A glutamate with arginines for neighbours is the most distinctive residue of this site, a patch formed mostly by strands on a bacterial DUF3224 domain-containing protein. The binder is an antibody Fv, numbered sequentially along each chain rather than by an antibody scheme. All the structures and binding outcomes here come from computation, and none has been measured.

Target sequence: MEASKGTWGGEHIGLEVTEAGGRVEYDCAHGTIDQTIRTDAGGGFRLRGTHVRERGGPVRKGEPEERHPAVYEGRIEGDTMTLTVRESDTGQPVGTFALTFGRQPRVMKCR

Starting Fv: VH: DVQLQESGPSLVKPSQTLSLTCSVTGDSISNNDWSWIRKFPGNRLEYMGYVNFFGLAFYNPSLKSRISITRDTSKNQYYLDLNSVTTEDTATYYCANGFLGYWGQGTLVTVSA VL: DIVLTQSPATLSVTPGNSVSLSCRASQSVGNYLHWYQQKSHESPRLLIKAASTRVSGIPSRFSGSGSGTDFTLSINSVETEDFGMYFCQQDLGINFTFGGGTKLEIK

This is the structural model for those sequences.
Amino acid sequence: MEASKGTWGGEHIGLEVTEAGGRVEYDCAHGTIDQTIRTDAGGGFRLRGTHVRERGGPVRKGEPEERHPAVYEGRIEGDTMTLTVRESDTGQPVGTFALTFGRQPRVMKCR
Amino acid sequence: DVQLQESGPSLVKPSQTLSLTCSVTGDSISNNDWSWIRKFPGNRLEYMGYVNFFGLAFYNPSLKSRISITRDTSKNQYYLDLNSVTTEDTATYYCANGFLGYWGQGTLVTVSA
Amino acid sequence: DIVLTQSPATLSVTPGNSVSLSCRASQSVGNYLHWYQQKSHESPRLLIKAASTRVSGIPSRFSGSGSGTDFTLSINSVETEDFGMYFCQQDLGINFTFGGGTKLEIK
């Protein structure tokens, strides 16, 4: 099954689901899901993408953002999603999030 | 110096549930993903499933109705339950830290009447 | 399911010679293909991750190449300690799968 296309929202996270994957926004980061969001029979998914840590304060021209390959794992039950995110190169957890389809994200960007 | 050790019965009768424990030392199980893999006679490996760092479990579809992987962070252990076993479930069972390079020694489980 | 087909099933080699082991995926797995060695009476050992990245502590005679559907593990100048089983494994999605293995044995 494919996840409902459109906006999924939660505390400190927004996910925009498209045909080809998703775009993720957090308070101090952003990311992409680079595969179509399809679930198994139990609603589970494991997908590849990116996670980009955003820097606070002034940004020097030409200075790259801290970009990591990431794994997006979770489960969809009805209109709700549990999403866990980890940088796959460092092993660092990004977090776990609860999202609801059609809910407005509550994201406060760090500048 | 992460170490994993499997424990549980070496003999299980058909139709019973195979229950194994993996004890982890040298790291908290909250910090990683934890897998079960088995090796059949004839050197065939099968990935069974894992529980991720948050406690979500993901299973091989061929086992989906029979398998459960859970964890107890207070004991630093995670578990395999495989229901309704047959002689085809005879294998060496391994626990592993995902596929990042830490494996238990394996435990042979024979399913026989 | 993504099927990984390893060839040959058995490879006989004289120590000192070089070999290549093949793994072919039934659909693209990108670079999410990993190589393991399993010697007799031991647990599997990760050699190469992400198609070509050698794990710390693995001898430089091991190398991996390929992407998508066709992957190769190369062992330059096989040593006696290298005999055993070699498996490829993919972790693109939820259903991780292993190849059937290649047995590397002394000629």
């Amino acid at each position: 099954m494919e996840a409902s296309k459109g906006t999924w929202g939660g505390e400190h996270i927004g996910l925009e689901v498209t045909e080809a994957g998703g775009r993720v926004e957090y308070d101090c980061a952003h990311g992409t899901i680079d595969q179509t969001i399809r679930t198994d029979a139990g609603g589970g998914f494991r997908l590849r993408g990116t996670h980009v840590r955003e820097r606070g304060g002034p940004v020097r021209k030409g200075e790259p953002e801290e970009r990591h390959p990431a794994v997006y794992e979770g489960r969809i039950e009805g209109d709700t999603m549990t999403l866990t995110v980890r940088e796959s190169d460092t092993g660092q957890p990004v977090g776990t999030f609860a999202l609801t389809f059609g809910r407005q994200p509550r994201v406060m960007k760090c500048r | 110096d992460v170490q994993l050790q499997e424990s549980g019965p070496s003999l299980v009768k058909p139709s019973q549930t195979l229950s194994l424990t993996c004890s982890v030392t040298g790291d908290s199980i909250s910090n990683n993903d934890w897998s079960w893999i088995r090796k059949f006679p004839g050197n065939r490996l099968e990935y069974m499933g894992y529980v991720n760092f948050f406690g979500l479990a993901f299973y091989n579809p061929s086992l989906k109705s029979r398998i459960s992987i859970t964890r107890d962070t207070s004991k630093n252990q995670y578990y395999l339950d495989l229901n309704s076993v047959t002689t085809e479930d005879t294998a060496t069972y391994y626990c592993a830290n995902g596929f990042l390079g830490y494996w238990g020694q394996g435990t042979l489980v024979t399913v026989s009447a | 399911d993504i099927v990984l087909t390893q060839s040959p099933a058995t490879l006989s080699v004289t120590p000192g010679n070089s070999v290549s082991l093949s793994c072919r995926a039934s659909q693209s797995v990108g670079n999410y293909l990993h190589w393991y060695q399993q010697k007799s009476h031991e647990s599997p050992r990760l050699l190469i991750k992400a198609a070509s990245t050698r794990v710390s502590g693995i001898p430089s005679r091991f190398s991996g190449s390929g992407s998508g559907t066709d992957f190769t593990l190369s062992i330059n100048s096989v040593e006696t300690e290298d005999f055993g089983m070699y498996f490829c494994q993919q972790d693109l999605g939820i259903n991780f799968t292993f190849g059937g293995g290649t047995k590397l044995e002394i000629k």

That glutamate is target Glu73. Heavy-chain CDR-H2 hydrogen-bonds to it and spreads over the surface around target Thr84, while heavy-chain Asp33 sits near its like charge but forms a salt bridge with target Arg86. The light chain, mainly through CDR-L3, meets target Arg46 and Arg48. Each design is compared with the reference, meaning the best design so far, which is initially the starting Fv.

We begin with heavy-chain p.Phe53Tyr in CDR-H2, where the phenylalanine rests against target Thr84, Arg86 and Pro93. For this binder, the change is predicted to hinder binding, and it is dropped. The tyrosine keeps those contacts and adds a hydrogen bond to the backbone of target Val85. Elsewhere, target Arg46 gains contact with heavy-chain Tyr50 but loses its salt bridge to light-chain Asp91. That loss, or the cost of taking a hydroxyl out of water, may outweigh the new bond.

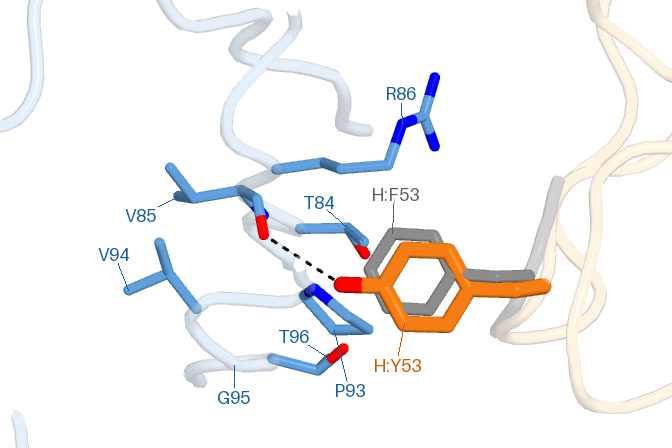
Heavy-chain p.Phe53Tyr, with the old side chain in gray, the new one in orange and target residues, including Thr84, Val85, Arg86 and Pro93, in blue. Dashes in these pictures mark polar contacts in a single prediction; the description keeps to bonds found in a majority of the models.

The next design combines heavy-chain p.Leu56Phe/light-chain p.Asp91Lys. The leucine lies against target Gly74, and the CDR-L3 aspartate holds target Arg46 and Arg48 through salt bridges and backbone hydrogen bonds. The pair greatly weakens predicted affinity, so the reference stands. The model cannot place this variant reliably, leaving no contacts to read. A lysine facing the arginines is the obvious suspect, though the larger ring could contribute.

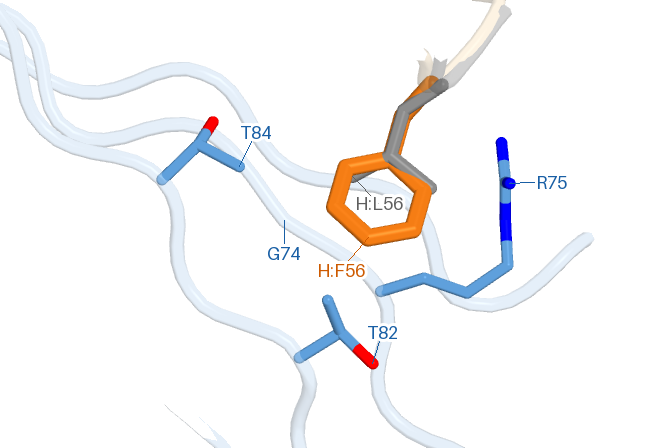
Heavy-chain p.Leu56Phe, overlaid on the reference pose beside target Gly74, Arg75, Thr82 and Thr84.

Light-chain p.Asp91Tyr/p.Phe96Arg replaces the same aspartate along with a CDR-L3 phenylalanine that leans on target Arg46. This variant is computed to be affinity-lowering and is set aside. The tyrosine retains a backbone hydrogen bond to target Arg48 but cannot form salt bridges, and the new arginine puts positive charge beside target Arg46. Light-chain Gly93 loses its backbone bond to target Arg46, while light-chain Leu92 gains one to target Arg48. A poorer charge match seems likely, with the blame impossible to divide.

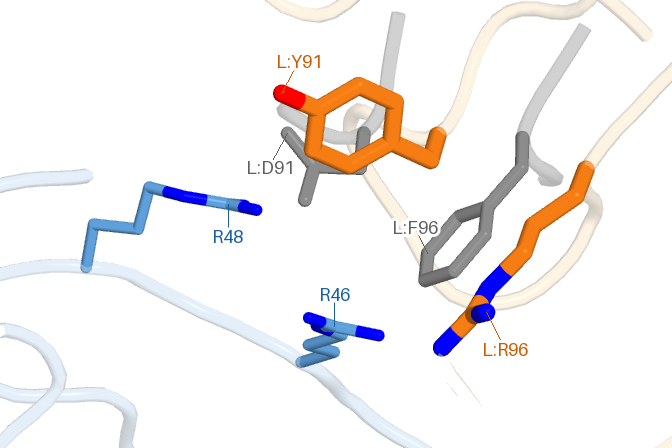
Light-chain p.Asp91Tyr/p.Phe96Arg with target Arg46 and Arg48.

In heavy-chain p.Phe54Ser/light-chain p.Gly93Glu, the outgoing phenylalanine covers target Thr84 and Thr96, and the glycine makes a backbone hydrogen bond to target Arg46. My read of the prediction is a loss in affinity, and neither change is kept. The serine reaches only target Thr96. The glutamate finds no lasting partner despite the nearby arginines, and among other shifts, light-chain Asp91 loses its salt bridge to target Arg46 and light-chain Ile94 leaves target Gly44. I suspect a disturbed CDR-L3, but this design does not separate the changes.

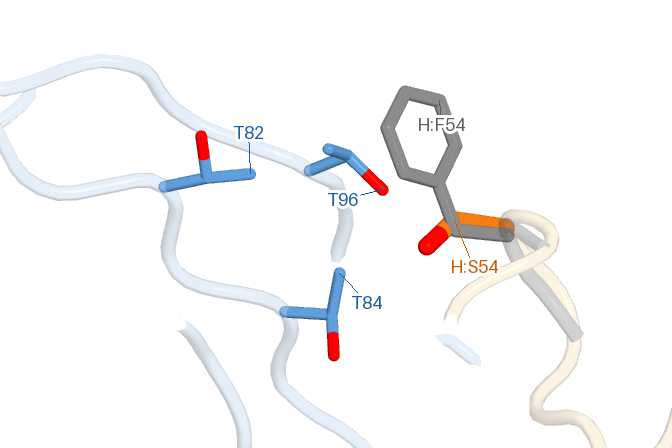
Heavy-chain p.Phe54Ser with target Thr82, Thr84 and Thr96.

Heavy-chain p.Phe54His/p.Phe58Ser changes that ring over the target threonines again, together with the CDR-H2 ring lying on target Glu73 and Gly74. Edited this way, the Fv is expected to bind much less strongly, and the reference is unchanged. No dependable complex emerges. Making both hydrophobic side chains polar may remove too much packing, but there are no contacts to confirm it.

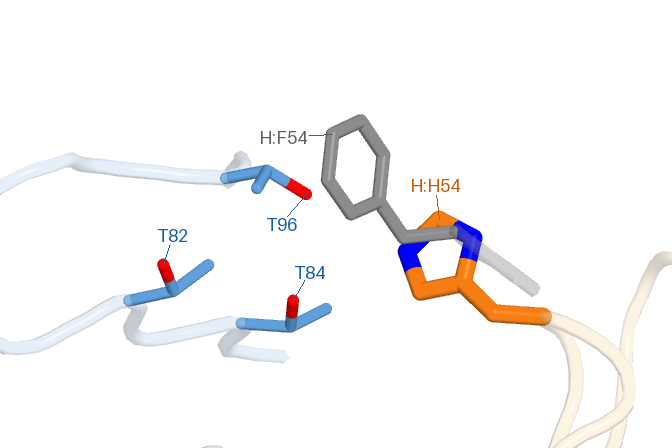
Heavy-chain p.Phe54His with target Thr82, Thr84 and Thr96.

Light-chain p.Asn31Lys alters a CDR-L1 asparagine that has no persistent contact with the target. Introduced into the binder, it leaves predicted affinity about the same and is not carried forward. The lysine finds no partner either, so its charge presumably stays in solvent, clear of the target's arginines.

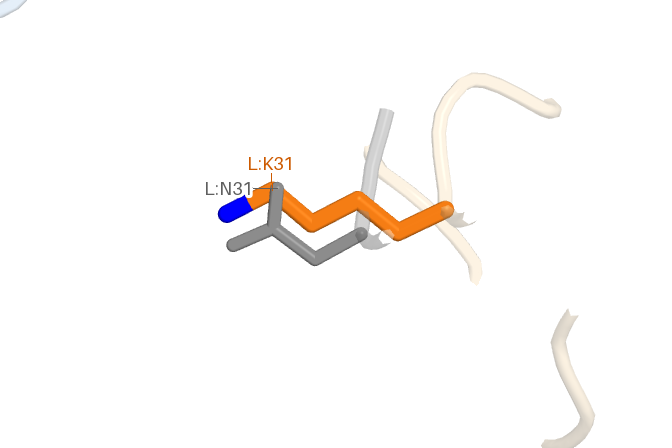
Light-chain p.Asn31Lys, with no target residue near enough to draw.

Heavy-chain p.Phe54Ala, made alone, cuts the ring over target Thr84 and Thr96 back to a methyl group. In the model this helps binding greatly, and the design becomes the reference. The alanine still touches target Thr84 and nothing new appears, so the contacts do not explain the gain. My inference is that the ring crowds these β-branched threonines and a methyl lets the loop settle. Serine is small too, but it is polar and came with a second change that could have masked any benefit.

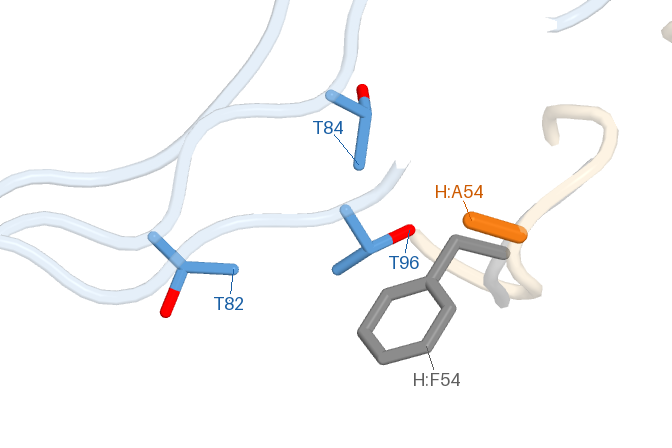
Heavy-chain p.Phe54Ala with target Thr82, Thr84 and Thr96.

On that background comes heavy-chain p.Ala57Thr/p.Gly98Leu. The CDR-H2 alanine has a backbone hydrogen bond to target Arg75, while the CDR-H3 glycine makes no stable target contact. The pair improves predicted affinity, and both changes join heavy-chain Ala54 in the new reference. The threonine keeps the backbone bond, and the leucine has no regular partner on the target. The additions lie elsewhere: heavy-chain Asn31 makes a backbone hydrogen bond to target Arg86, heavy-chain Tyr50 hydrogen-bonds to target Arg46, and heavy-chain Phe53 reaches target Gly95. This suggests an indirect effect on loop shape, which either change could supply.

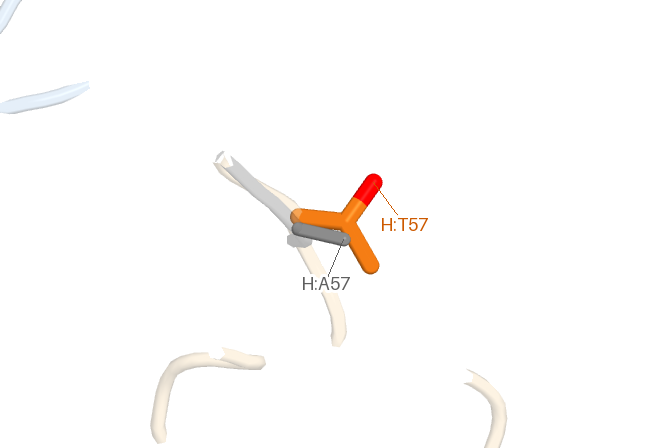
Heavy-chain p.Ala57Thr, with no target residue near enough to draw.

Heavy-chain p.Leu56His replaces a leucine that now nestles against target Gly74, Thr82 and Thr84. The variant is modelled as affinity-lowering, so the leucine stays. Histidine only grazes target Thr82, Thr84 and Thr96. Heavy-chain Ala54 also comes away from target Thr84, and light-chain Leu92 loses its backbone bond to target Arg48. A flat, polar ring probably fits this patch less well than a branched aliphatic side chain.

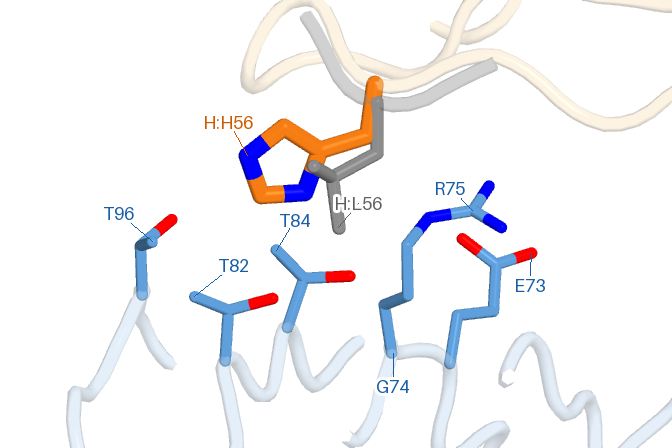
Heavy-chain p.Leu56His with target residues including Gly74, Thr82, Thr84 and Thr96.

Light-chain p.Gly93Phe changes only the glycine whose backbone bonds to target Arg46. I read the computed result as a loss in affinity, and the glycine is retained. The ring makes no lasting contact, and target Arg46 loses its backbone bonds both to this position and to light-chain Leu92. Glutamate also failed to engage from here, so the loop may need a conformation that glycine adopts most easily.

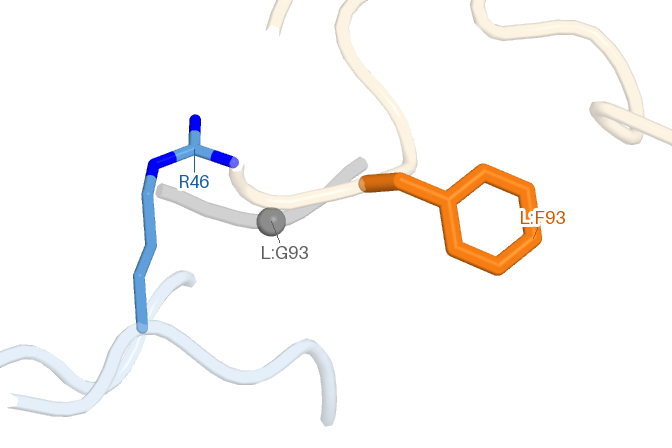
Light-chain p.Gly93Phe with target Arg46.

Heavy-chain p.Asn52Asp swaps an amide for a carboxylate of almost the same shape, at a CDR-H2 residue that hydrogen-bonds to target Glu73 and Thr84. With this change the Fv is predicted to bind far less strongly, and the reference holds. The aspartate keeps the bond to target Thr84 but has no side-chain donor for target Glu73, which now faces a like charge. Heavy-chain Asn31 also loses its bond to target Arg86, while heavy-chain Phe99 picks up target Ser88. Since size hardly changes, trading a hydrogen bond for repulsion is the likely cause.

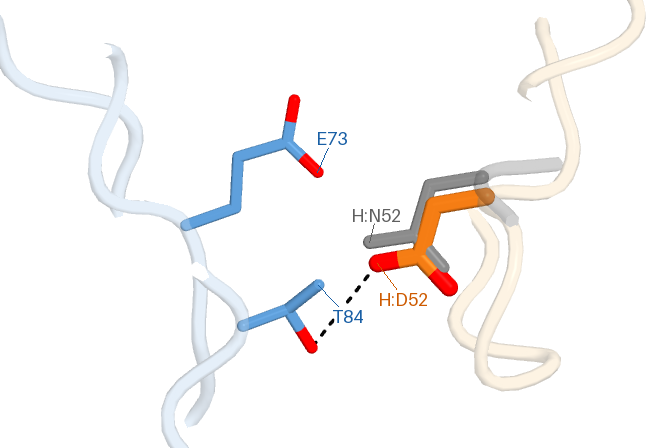
Heavy-chain p.Asn52Asp with target Glu73 and Thr84.

Heavy-chain p.Asn52Glu puts a longer acid in place of the same asparagine between target Glu73 and Thr84. It gives a modelled affinity that is severely compromised, and it is not adopted. The new carboxylate still lies near target Glu73, and the side chain merely touches target Thr84. Heavy-chain Phe99 again meets target Ser88, but heavy-chain Phe53 leaves target Gly95 and light-chain Leu92 loses its backbone bonds to target Arg46 and Arg48. That both acids fare so poorly points to charge rather than reach.

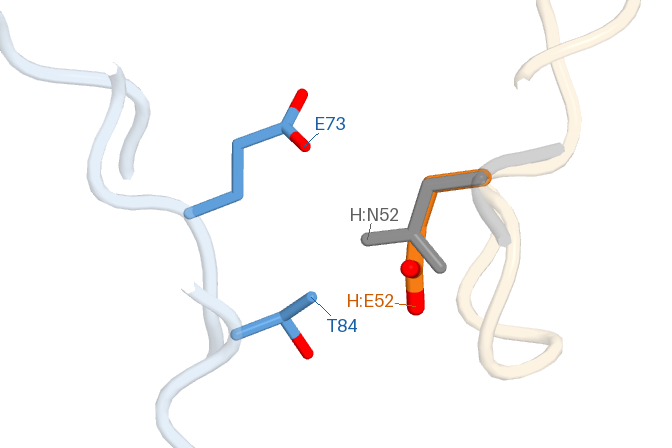
Heavy-chain p.Asn52Glu with target Glu73 and Thr84.

Heavy-chain p.Asn52Asp/light-chain p.Gly93Ile changes both the asparagine bonded to target Glu73 and Thr84 and the glycine bonded to target Arg46. The combination is predicted to hinder binding greatly and is discarded. Its placement on the target is too uncertain to interpret. The aspartate alone already gives a large predicted loss, so what the isoleucine adds is unknown.

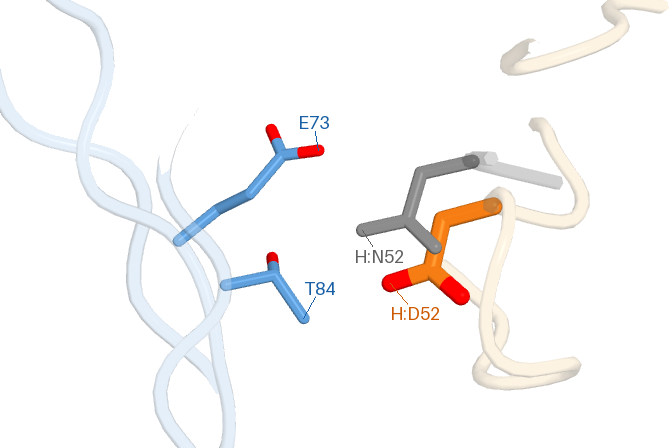
Heavy-chain p.Asn52Asp, overlaid on the reference pose beside target Glu73 and Thr84.

Heavy-chain p.Tyr50Trp enlarges a CDR-H2 residue that lies against target Glu73 and hydrogen-bonds to both it and target Arg46. This weakens computed affinity, so the tyrosine remains. Tryptophan rests on target Arg46 but gives up the hydrogen bonds and the contact with target Glu73, while heavy-chain Phe99 gains target Ser88. The indole probably cannot reproduce the way a phenolic hydroxyl links the acid and the arginine.

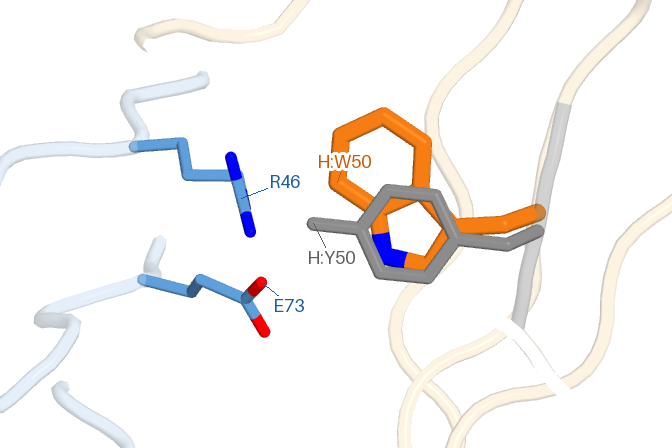
Heavy-chain p.Tyr50Trp with target Arg46 and Glu73.

Heavy-chain p.Leu56Ser shortens the side chain covering target Gly74, Thr82 and Thr84. The prediction classes this variant as affinity-lowering, and the reference stays. Serine keeps no hold on the target, heavy-chain Phe53 and Ala54 lose target Gly95 and Thr84 respectively, and heavy-chain Lys64 comes near the like charge of target Arg75. Taken with the histidine result, this suggests that the leucine's hydrophobic packing helps seat the surrounding loop.

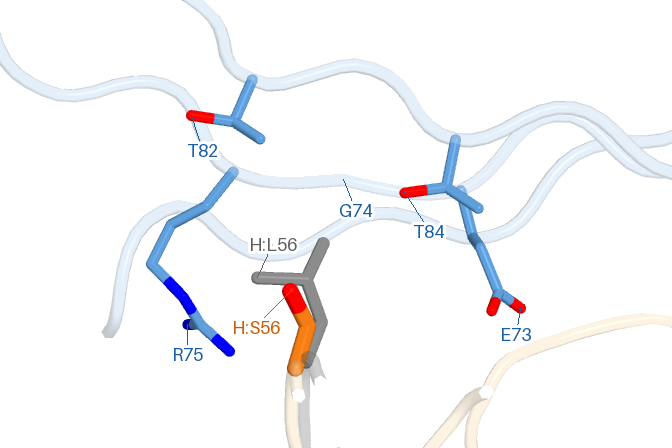
Heavy-chain p.Leu56Ser with target Glu73, Gly74, Arg75, Thr82 and Thr84.

The best design overall carries heavy-chain p.Phe54Ala/p.Ala57Thr/p.Gly98Leu with the original light chain. It is predicted to bind far better than the starting Fv, and its interface is modelled with confidence.

Final Fv: VH: DVQLQESGPSLVKPSQTLSLTCSVTGDSISNNDWSWIRKFPGNRLEYMGYVNFAGLTFYNPSLKSRISITRDTSKNQYYLDLNSVTTEDTATYYCANLFLGYWGQGTLVTVSA VL: DIVLTQSPATLSVTPGNSVSLSCRASQSVGNYLHWYQQKSHESPRLLIKAASTRVSGIPSRFSGSGSGTDFTLSINSVETEDFGMYFCQQDLGINFTFGGGTKLEIK

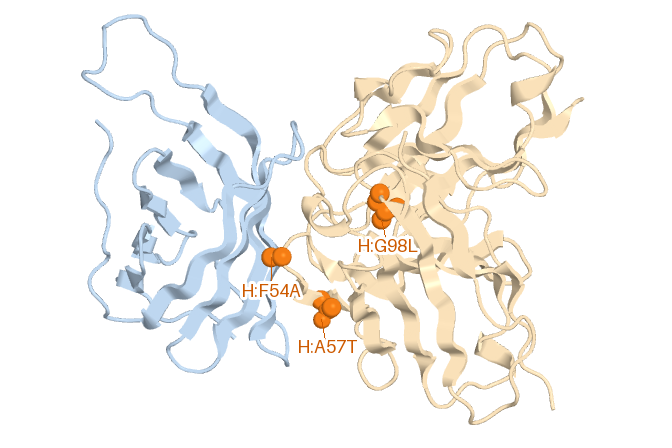
The whole final complex, with the target in pale blue, the binder in pale orange and the side chains that differ from the start as orange spheres.

Around target Glu73, the predictions favor neutral hydrogen-bond donors: heavy-chain Asn52, which also bonds to target Thr84, and heavy-chain Tyr50, which also bonds to target Arg46. Over the target's threonines and their neighbours they favor nonpolar side chains of suitable size, namely heavy-chain Phe53, Leu56 and especially the small Ala54. Heavy-chain Thr57 and Leu98 are supported only as a pair.

At target Arg46 and Arg48, the preferred arrangement is an acidic light-chain Asp91, aromatic packing from light-chain Phe96, and backbone hydrogen bonds around light-chain Gly93. The case for light-chain Asp91 and Phe96, like that for heavy-chain Phe58 on target Glu73, rests on paired changes. The final model also has heavy-chain Phe99 against target Asp89, Thr90 and Gly91, and heavy-chain Lys64 in a salt bridge with target Asp40, though neither position is tested.

The predictions argue against an acid at heavy-chain position 52, positive charge in CDR-L3 facing the arginines, polar replacements for heavy-chain Leu56, larger aromatics at heavy-chain positions 50 and 53, and a bulky side chain in place of light-chain Gly93.